User: What surface does this nanobody cover on its target, a bacterial four-helix bundle protein?

Target: MSNENLKQRTKKFALDVIKLVETLPNDRTSHVLGGQLLRAGTSVGANYRAACRARSAADFISKIGIVEEEADESSYWIELLVDAGKLEADKSGPLLDESGELVAISVGSINTARRNNARKSAKPSANRIPHSALRTPH

Starting nanobody: EVQLQESGGGLVQAGGSLRLSCAASGSVSDIFQMGWYRQAPGKQREVVAVIYSGGGTEYVDSVKGRFTISRDNAKNTVYLQMNSLKPEDTAVYYCNVVRIINGLTEEWGKGTLVTVSS

Here is the predicted structure of the unmutated complex.
């Protein structure tokens, strides 16, 4: 019933990545690619924790951008391990789904932070700031 | 979910001071940003000051040097010290909290009235 917060969710993702890497074959390709996946997958939560301590909206956006990148990179290494025949496709599905969701959450968080930052920067005028349901254009 | 309770508003003469408080309760560990906004009659709500979880602060230009935002982490309370008050500072002041829960979510207080007489 209680919602899992994103700190705990990203830690669980890191632990699931660790578990997946430990199932890889004992060969050079698996060691190298598994090492890349391990770095990226464990970095997601580490950078999320840094974003939670951001000193400004811009700092938050920058740090969540890193979370997005590491989550997307994790997806890439998992896909590459599957395509290289080092990981069974049916064992990768849950982790690929989760990394994709973390990317989507990261993108959504950046967009929300940009809209809030734009609202704080708007000059007092007759013109209204768009409602939160609309994305701020570049 | 976070509940917000503002206090400290009232009537004060120009040049005077007030201190606003906003106590946050509930799921307070995920707070990214706390702040104060104000809305004068017939105007849109505007930012006054914000304080980030990392300690950074931002102020609207019209209050810089006069207002100070601070936070007591043990009490999950944000304060706005308002010095050298002017009639144009008259507004309802709202506490605002931004939390990190599957993205960012905002919570607002009910507001506290500050009236500055000339």
């Amino acid at each position: 019933m209680s919602n899992e917060n994103l700190k705990q969710r990203t830690k669980k993702f890191a632990l699931d990545v660790i578990k997946l890497v430990e199932t890889l074959p004992n060969d050079r390709t698996s060691h190298v690619l598994g090492g890349q996946l391990l770095r990226a997958g464990t970095s997601v939560g580490a950078n999320y924790r840094a974003a939670c301590r951001a000193r400004s909206a811009a700092d938050f956006i920058s740090k969540i951008g890193i979370v997005e990148e590491e989550a997307d990179e994790s997806s890439y290494w998992i896909e590459l391990l599957v395509d290289a025949g080092k990981l069974e496709a049916d064992k990768s599905g849950p982790l690929l789904d989760e990394s994709g969701e973390l990317v989507a959450i990261s993108v959504g968080s950046i967009n929300t932070a940009r809209r809030n930052n734009a609202r704080k920067s708007a000059k007092p005028s007759a013109n209204r700031i768009p409602h939160s349901a609309l994305r701020t254009p570049h | 979910e976070v509940q917000l309770q503002e206090s400290g508003g009232g009537l004060v003469q120009a040049g005077g001071s007030l201190r606003l408080s906003c106590a946050a309760s509930g799921s307070v560990s995920d707070i990214f940003q706390m702040g104060w906004y104000r809305q004068a009659p017939g105007k849109q709500r505007e930012v006054v000051a914000v304080i980030y979880s990392g300690g950074g602060t931002e102020y609207v230009d019209s209050v810089k040097g006069r207002f100070t935002i601070s936070r007591d982490n043990a009490k999950n309370t944000v304060y706005l010290q308002m010095n050298s008050l002017k009639p144009e500072d008259t507004a309802v002041y709202y506490c605002n909290v931004v939390r990190i829960i599957n993205g960012l979510t905002e919570e607002w207080g009910k507001g506290t009235l500050v009236t500055v007489s000339s």

Expert: It covers a helical patch around target Tyr48, Phe60 and Thr112, the short loop from Ala54 to Ser56, and a basic edge at Arg119 and Lys120. All structures and binding outcomes here are computed, not measured. Numbering is sequential along each chain, not by an antibody scheme.

The binder's Phe32 in CDR1 and Ile100 and Leu104 in CDR3 gather around target Phe60. CDR2 lies along the target loop, while binder Glu106 and framework Val47 reach the basic edge.

User: What happens with valine in place of Ile101 in CDR3?

Expert: Predicted affinity is essentially unchanged. The pose shifts, but neither side chain makes a lasting contact with the target, so one carbon fewer seems to matter little. The starting design stays.

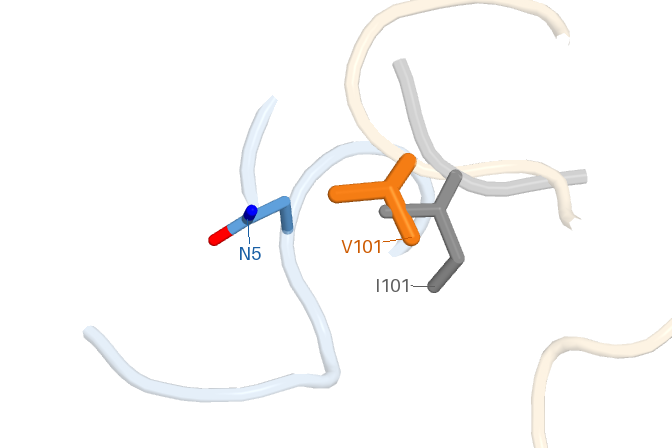
Valine in place of binder Ile101 near target Asn5, with the old side chain gray, the new one orange and the target blue. Dashes in these pictures mark polar contacts in a single prediction; the text follows the consensus of the predictions, so the two can differ.

User: And aspartate in place of both Gln33 in CDR1 and Gly54 in CDR2?

Expert: This mutant is predicted to weaken binding greatly. Binder Gln33 only grazes target Lys120, whereas the Gly54 backbone hydrogen-bonds to target Ala54 and Arg55. Acids might seem suited to such basic surroundings, but the mutant has no reliable placement, and the two swaps' effects cannot be separated.

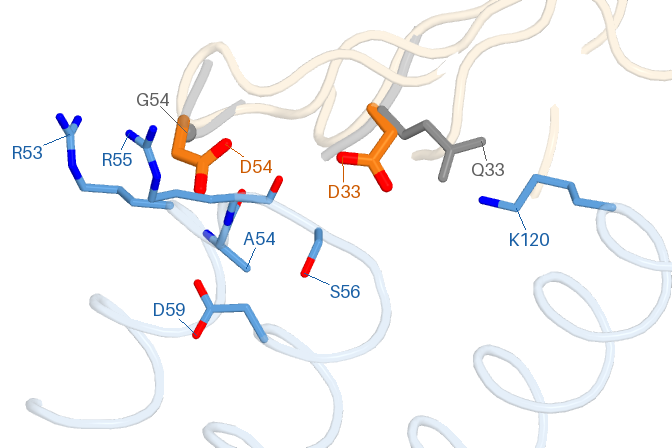
Aspartates in place of binder Gln33 and Gly54, overlaid on the earlier pose beside target Arg53 to Ser56, Asp59 and Lys120.

User: What about glutamate in place of Gly54 alone?

Expert: Predicted affinity decreases, and no dependable binding arrangement emerges. Glycine lets the binder's backbone approach that of target Ala54, and a side chain may hinder that approach.

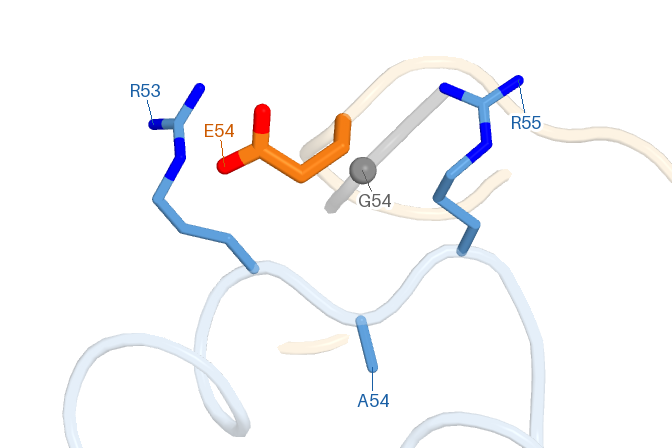
Glutamate in place of binder Gly54, overlaid on the earlier pose beside target Arg53, Ala54 and Arg55.

User: How does valine in place of Ile100 in CDR3 fare?

Expert: The modelled interface is about as good as before. Isoleucine rests against target Tyr48, Cys52 and Phe60. In a shifted pose, valine loses Cys52 but keeps both aromatic rings, suggesting that they are the more important partners. Ile100 is retained.

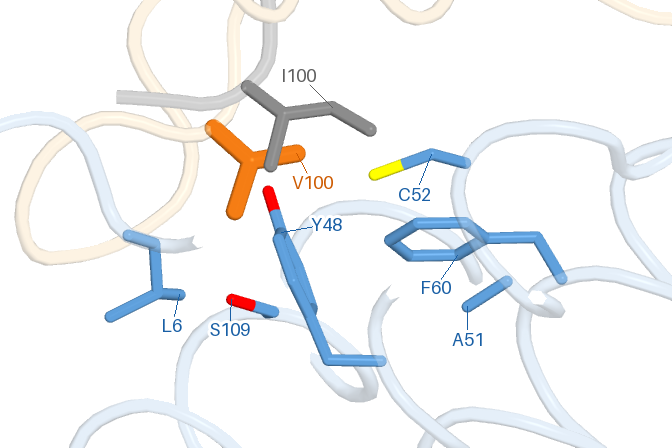
Valine in place of binder Ile100, with target Tyr48, Cys52 and Phe60.

User: What does methionine in place of Gly54 do?

Expert: The modelled interface deteriorates sharply. Glycine's backbone bonds to the target loop give way to an uncertain pose. Methionine is uncharged, so the difficulty here is probably bulk or backbone shape, beyond any effect of charge.

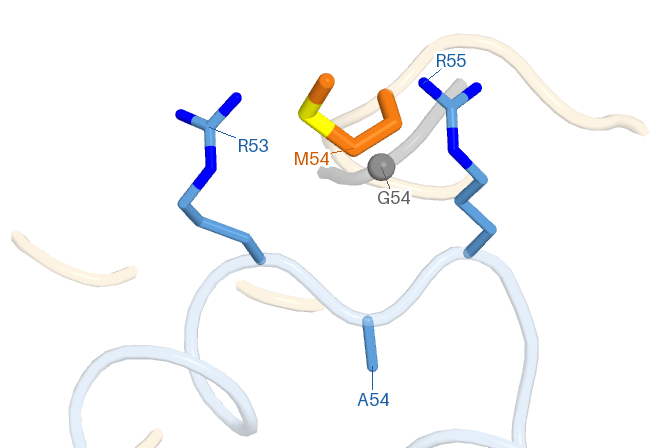
Methionine in place of binder Gly54, with target Arg53, Ala54 and Arg55.

User: And tyrosine in place of Gln33, with glycine in place of Tyr52 in CDR2?

Expert: Predicted affinity decreases greatly, and the mutant cannot be placed with confidence. Binder Tyr52 lies across target Arg55, Ser56 and Ala57 and hydrogen-bonds to Lys120, which binder Gln33 merely brushes. Losing that ring is a plausible cause, though the new tyrosine could contribute.

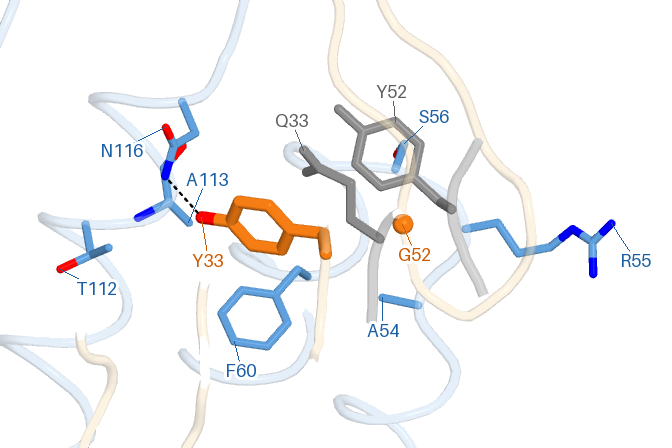
Tyrosine in place of binder Gln33 and glycine in place of Tyr52, with target Arg55, Ser56, Phe60 and Asn116.

User: What about glutamine in place of Gly56 in CDR2?

Expert: It is predicted to weaken binding severely, leaving no trustworthy pose. Gly56 has only a glancing contact with target Arg55, which does not explain so large a loss. CDR2 may need glycine's flexibility to make its turn.

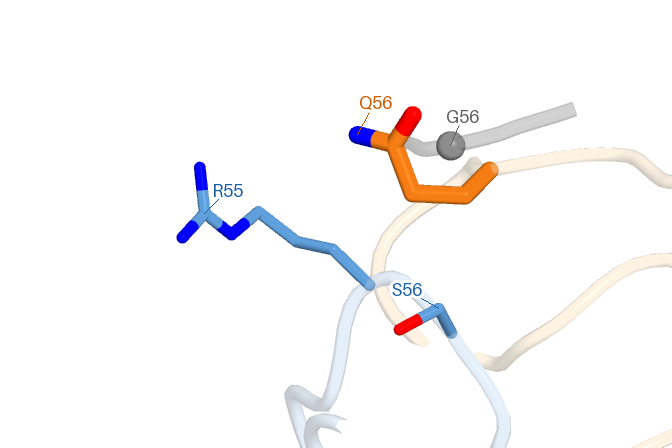
Glutamine in place of binder Gly56, with target Arg55 and Ser56.

User: What comes of glycine in place of Ser53 in CDR2, together with valine in place of Ile101?

Expert: The modelled interface improves greatly, and both swaps enter the best design so far. Serine's hydrogen bond to the backbone of target Cys52 gives way to light contact with Cys52, Arg53 and Ala54, while the valine skims target Asn3 and Ile105. As the pose shifts, binder Ile100 leaves target Cys52, but binder Asp30 settles against target Tyr48 and hydrogen-bonds to it and to the Leu6 backbone.

Since the valine alone changes little, glycine is the likelier driver, perhaps by letting the binder reseat itself.

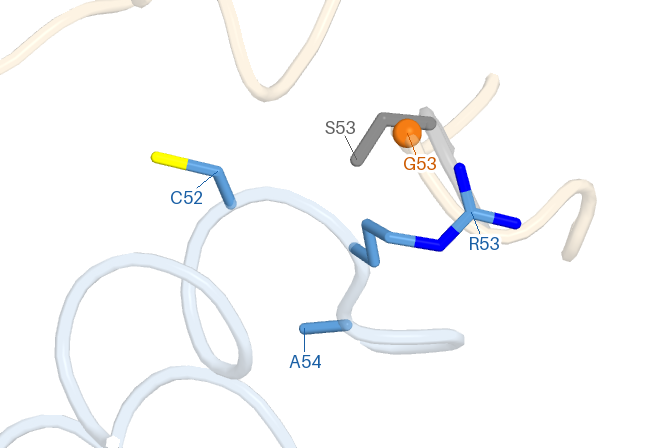
Glycine in place of binder Ser53, with target Cys52, Arg53 and Ala54.

User: From that design, what about serine in place of Leu104 in CDR3?

Expert: Predicted affinity decreases. Leucine covers target Phe60, Ser109, Thr112 and Ala113, with a backbone hydrogen bond to Ser109. Serine reaches only Ser109 and Thr112, hydrogen-bonding to the latter. The shifted pose trades contacts elsewhere too, but a small polar group appears to be a poor substitute for nonpolar cover over Phe60.

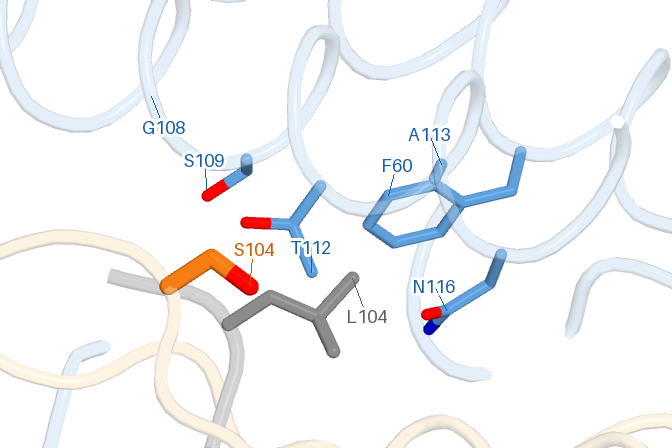
Serine in place of binder Leu104, with target Phe60, Ser109, Thr112 and Ala113.

User: And glutamine in place of both Val50 and Gly54 in CDR2?

Expert: The modelled interface deteriorates badly, with no reliable pose. Binder Val50 only brushes target Lys120, while Gly54 now makes backbone hydrogen bonds with target Arg53, Ala54 and Arg55. Disturbing those would fit the earlier Gly54 mutants, although neither swap is isolated.

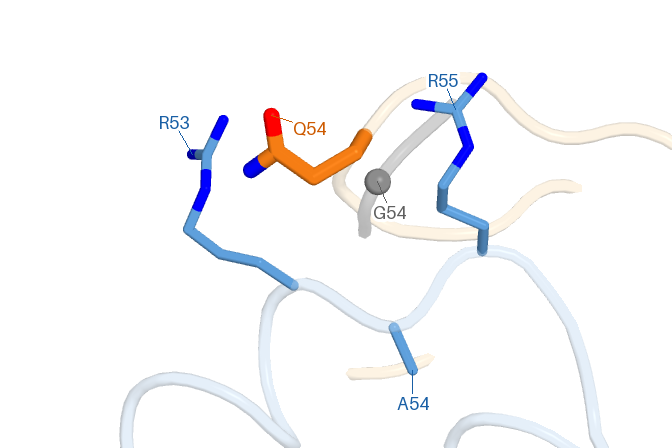
Glutamine in place of binder Gly54, overlaid on the earlier pose beside target Arg53, Ala54 and Arg55.

User: What about histidine in place of Val50 and asparagine in place of Gly54?

Expert: This pair is predicted to weaken binding. Histidine, like valine, hardly reaches target Lys120. Asparagine keeps the backbone bond to target Ala54 and leans on Arg55, but loses the hydrogen bonds to Arg53 and Arg55. In the shifted pose, binder Gly53 gains a backbone bond to target Ala54, and binder Val47 leaves target Lys120. Asparagine can apparently be accommodated, though perhaps at a cost.

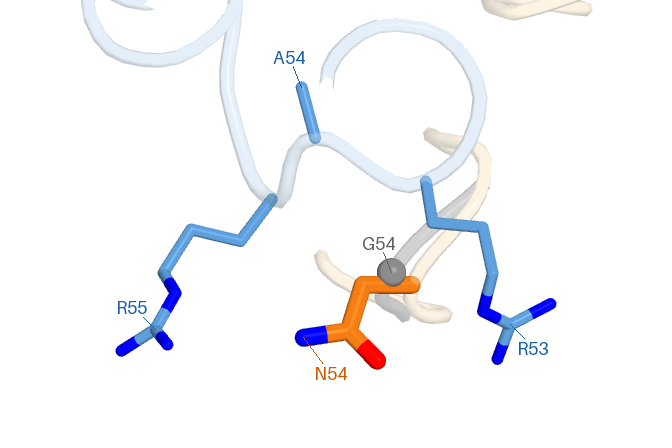
Asparagine in place of binder Gly54, with target Arg53, Ala54 and Arg55.

User: How about threonine in place of Ile100 and arginine in place of Glu106, both in CDR3?

Expert: Predicted affinity decreases steeply. Isoleucine at this stage nestles among target Leu6, Tyr48, Phe60, Ile64 and Ser109. Threonine keeps only the two aromatics, adding hydrogen bonds to Tyr48. Either residue at binder position 106 just grazes target Asn116. The pose moves, and losses elsewhere include the bond from binder Asp30 to target Tyr48.

Threonine may be too polar for this patch, and arginine may be unwelcome near the basic edge. Either could account for the decline.

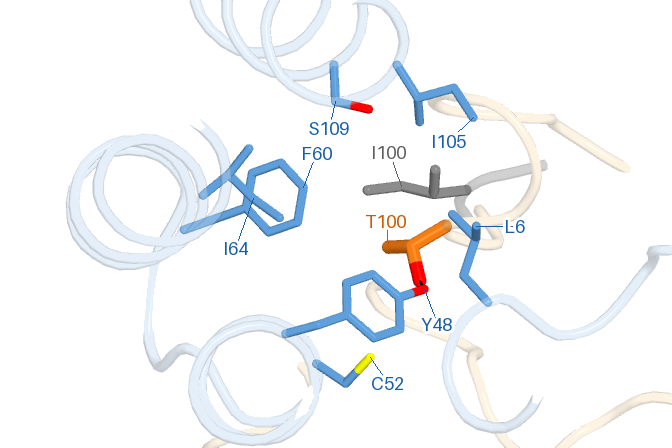
Threonine in place of binder Ile100, with target Leu6, Tyr48, Phe60 and Ile64.

User: What happens in CDR1 with phenylalanine in place of Ser29 and tyrosine in place of Phe32?

Expert: They are predicted to strengthen binding, and both join the best design so far. Serine skims target Asn5 and Lys7, whereas the larger phenylalanine rests against Asn5. Tyrosine keeps the aromatic contact with target Phe60 but loses Cys52. Binder Gly54 also loses its bond to target Arg53, and binder Ile100 leaves target Ile64 and Ser109. The new packing may help, but the contacts do not clearly explain the gain or assign it to one swap.

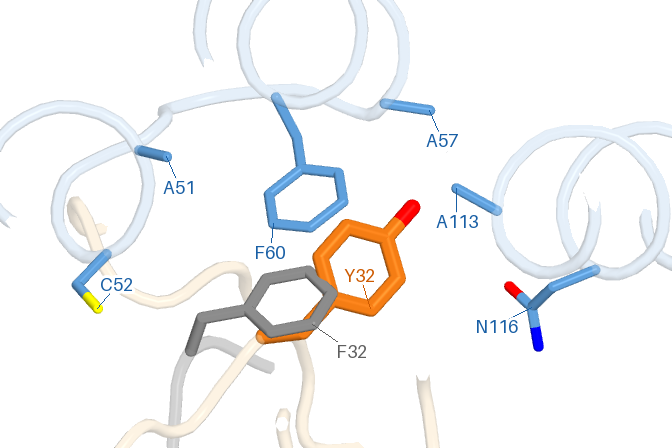
Tyrosine in place of binder Phe32, with target Cys52, Ala57 and Phe60.

User: And leucine in place of Gly56, with tyrosine in place of Leu104?

Expert: The modelled interface deteriorates greatly, and the binder's placement becomes uncertain. Gly56 lightly touches target Arg55, while Leu104 fits against target Phe60, Ser109, Thr112 and Ala113. Added bulk could upset the CDR2 turn, crowd the helical patch, or both.

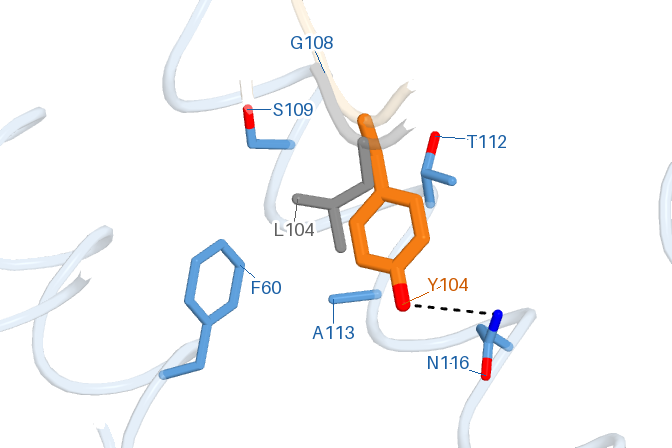
Tyrosine in place of binder Leu104, with target Phe60, Ser109, Thr112 and Ala113.

User: What does leucine in place of Arg99 in CDR3 do?

Expert: Predicted affinity increases, making this the best design so far. Neither residue has a persistent target contact, so the effect looks indirect. Binder Asp30 and the Val28 backbone gain hydrogen bonds to target Asn5, and Asp30 settles against target Lys7. In exchange, binder Phe29 leaves Asn5, and Asp30 loses its bond to target Leu6. Leucine may alter how the loops sit, or ease repulsion from a positively charged target surface.

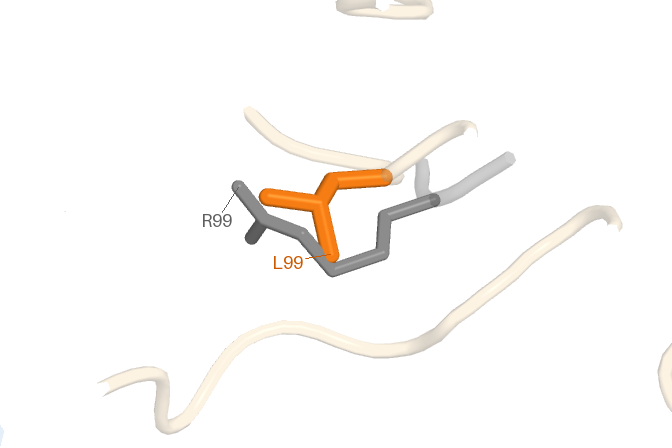
Leucine in place of binder Arg99, with no target residue near enough to be drawn.

User: What about isoleucine in place of both Tyr32 and Gly56?

Expert: This mutant is predicted to weaken binding substantially. Binder Ile32 keeps target Phe60 and adds Cys52, while Ile56 presses against target Arg55, which glycine only brushes. The pose shifts, however, and despite gains in CDR3, binder Val28 and Asp30 lose their hydrogen bonds to target Asn5, as does binder Gln33 to target Asn116. The extra packing may come at the price of displacing CDR1.

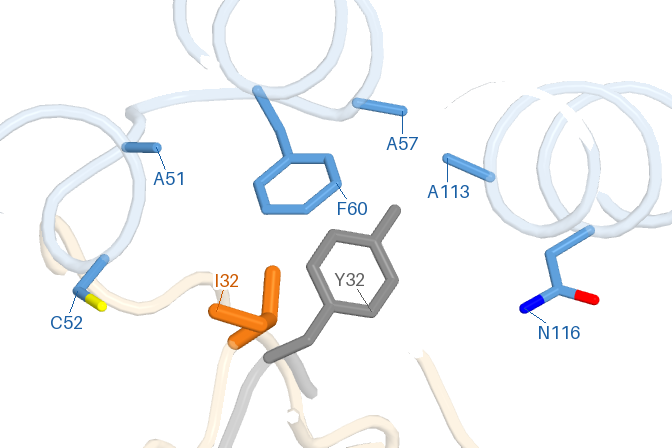
Isoleucine in place of binder Tyr32, with target Cys52, Phe60 and Asn116.

User: And tryptophan in place of Tyr52?

Expert: Predicted affinity decreases. Both rings lie across target Arg55, Ser56 and Ala57, but tryptophan lacks the hydrogen bond to target Lys120. That suggests tyrosine's hydroxyl contributes something a larger ring cannot replace.

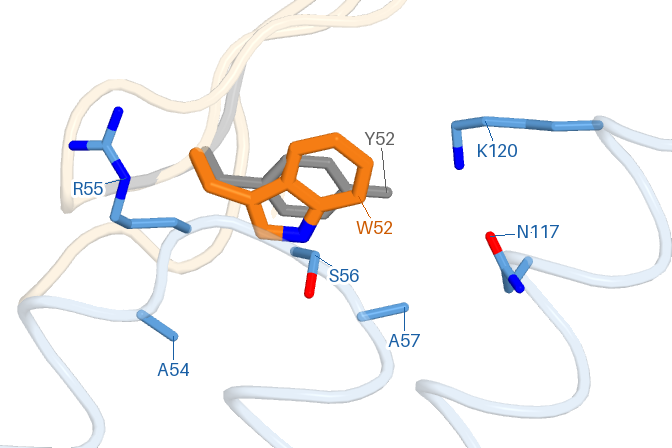
Tryptophan in place of binder Tyr52, with target Arg55, Ser56, Ala57 and Lys120.

User: Which design is best overall?

Expert: It carries phenylalanine in place of Ser29, tyrosine in place of Phe32, glycine in place of Ser53, leucine in place of Arg99 and valine in place of Ile101. Its predicted affinity is far above that of the start, and its interface is modelled with confidence.

Final nanobody: EVQLQESGGGLVQAGGSLRLSCAASGSVFDIYQMGWYRQAPGKQREVVAVIYGGGGTEYVDSVKGRFTISRDNAKNTVYLQMNSLKPEDTAVYYCNVVLIVNGLTEEWGKGTLVTVSS

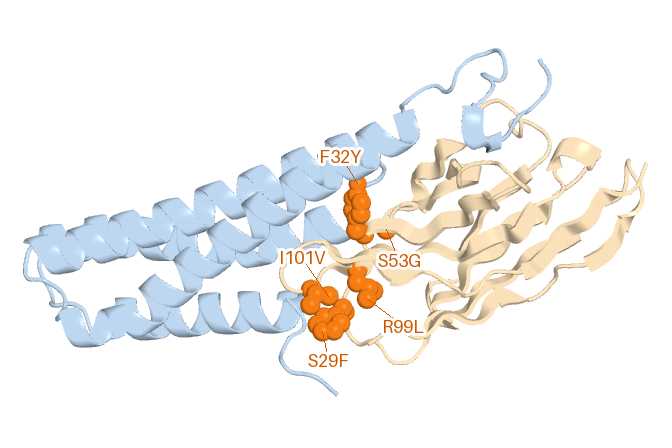
The whole final complex, with the target pale blue, the binder pale orange and the side chains that differ from the start as orange spheres.

User: What does this target want from a binder?

Expert: The predictions favor nonpolar cover around target Phe60: an aromatic ring at binder position 32, isoleucine or possibly valine at 100, and leucine at 104. Along the target loop, they favor binder Tyr52, which also bonds to target Lys120, and glycines at 53, 54 and 56, probably for a close backbone fit.

Polar contacts surround this core. Binder Asp30 hydrogen-bonds to target Asn5 and Tyr48 and forms a salt bridge with Lys7. Binder Glu106 and framework Tyr37 hold target Arg119, while binder Gln33 and Asn102 bond to target Asn116 and Arg9, respectively. Away from direct contact, leucine is favored over arginine at binder position 99.

The predictions argue against adding side chains at binder positions 54 and 56, replacing Tyr52, or putting serine at 104. With less certainty, because they appear only in paired swaps, they also disfavor isoleucine at 32, threonine at 100, tyrosine at 104 and a positive charge at 106.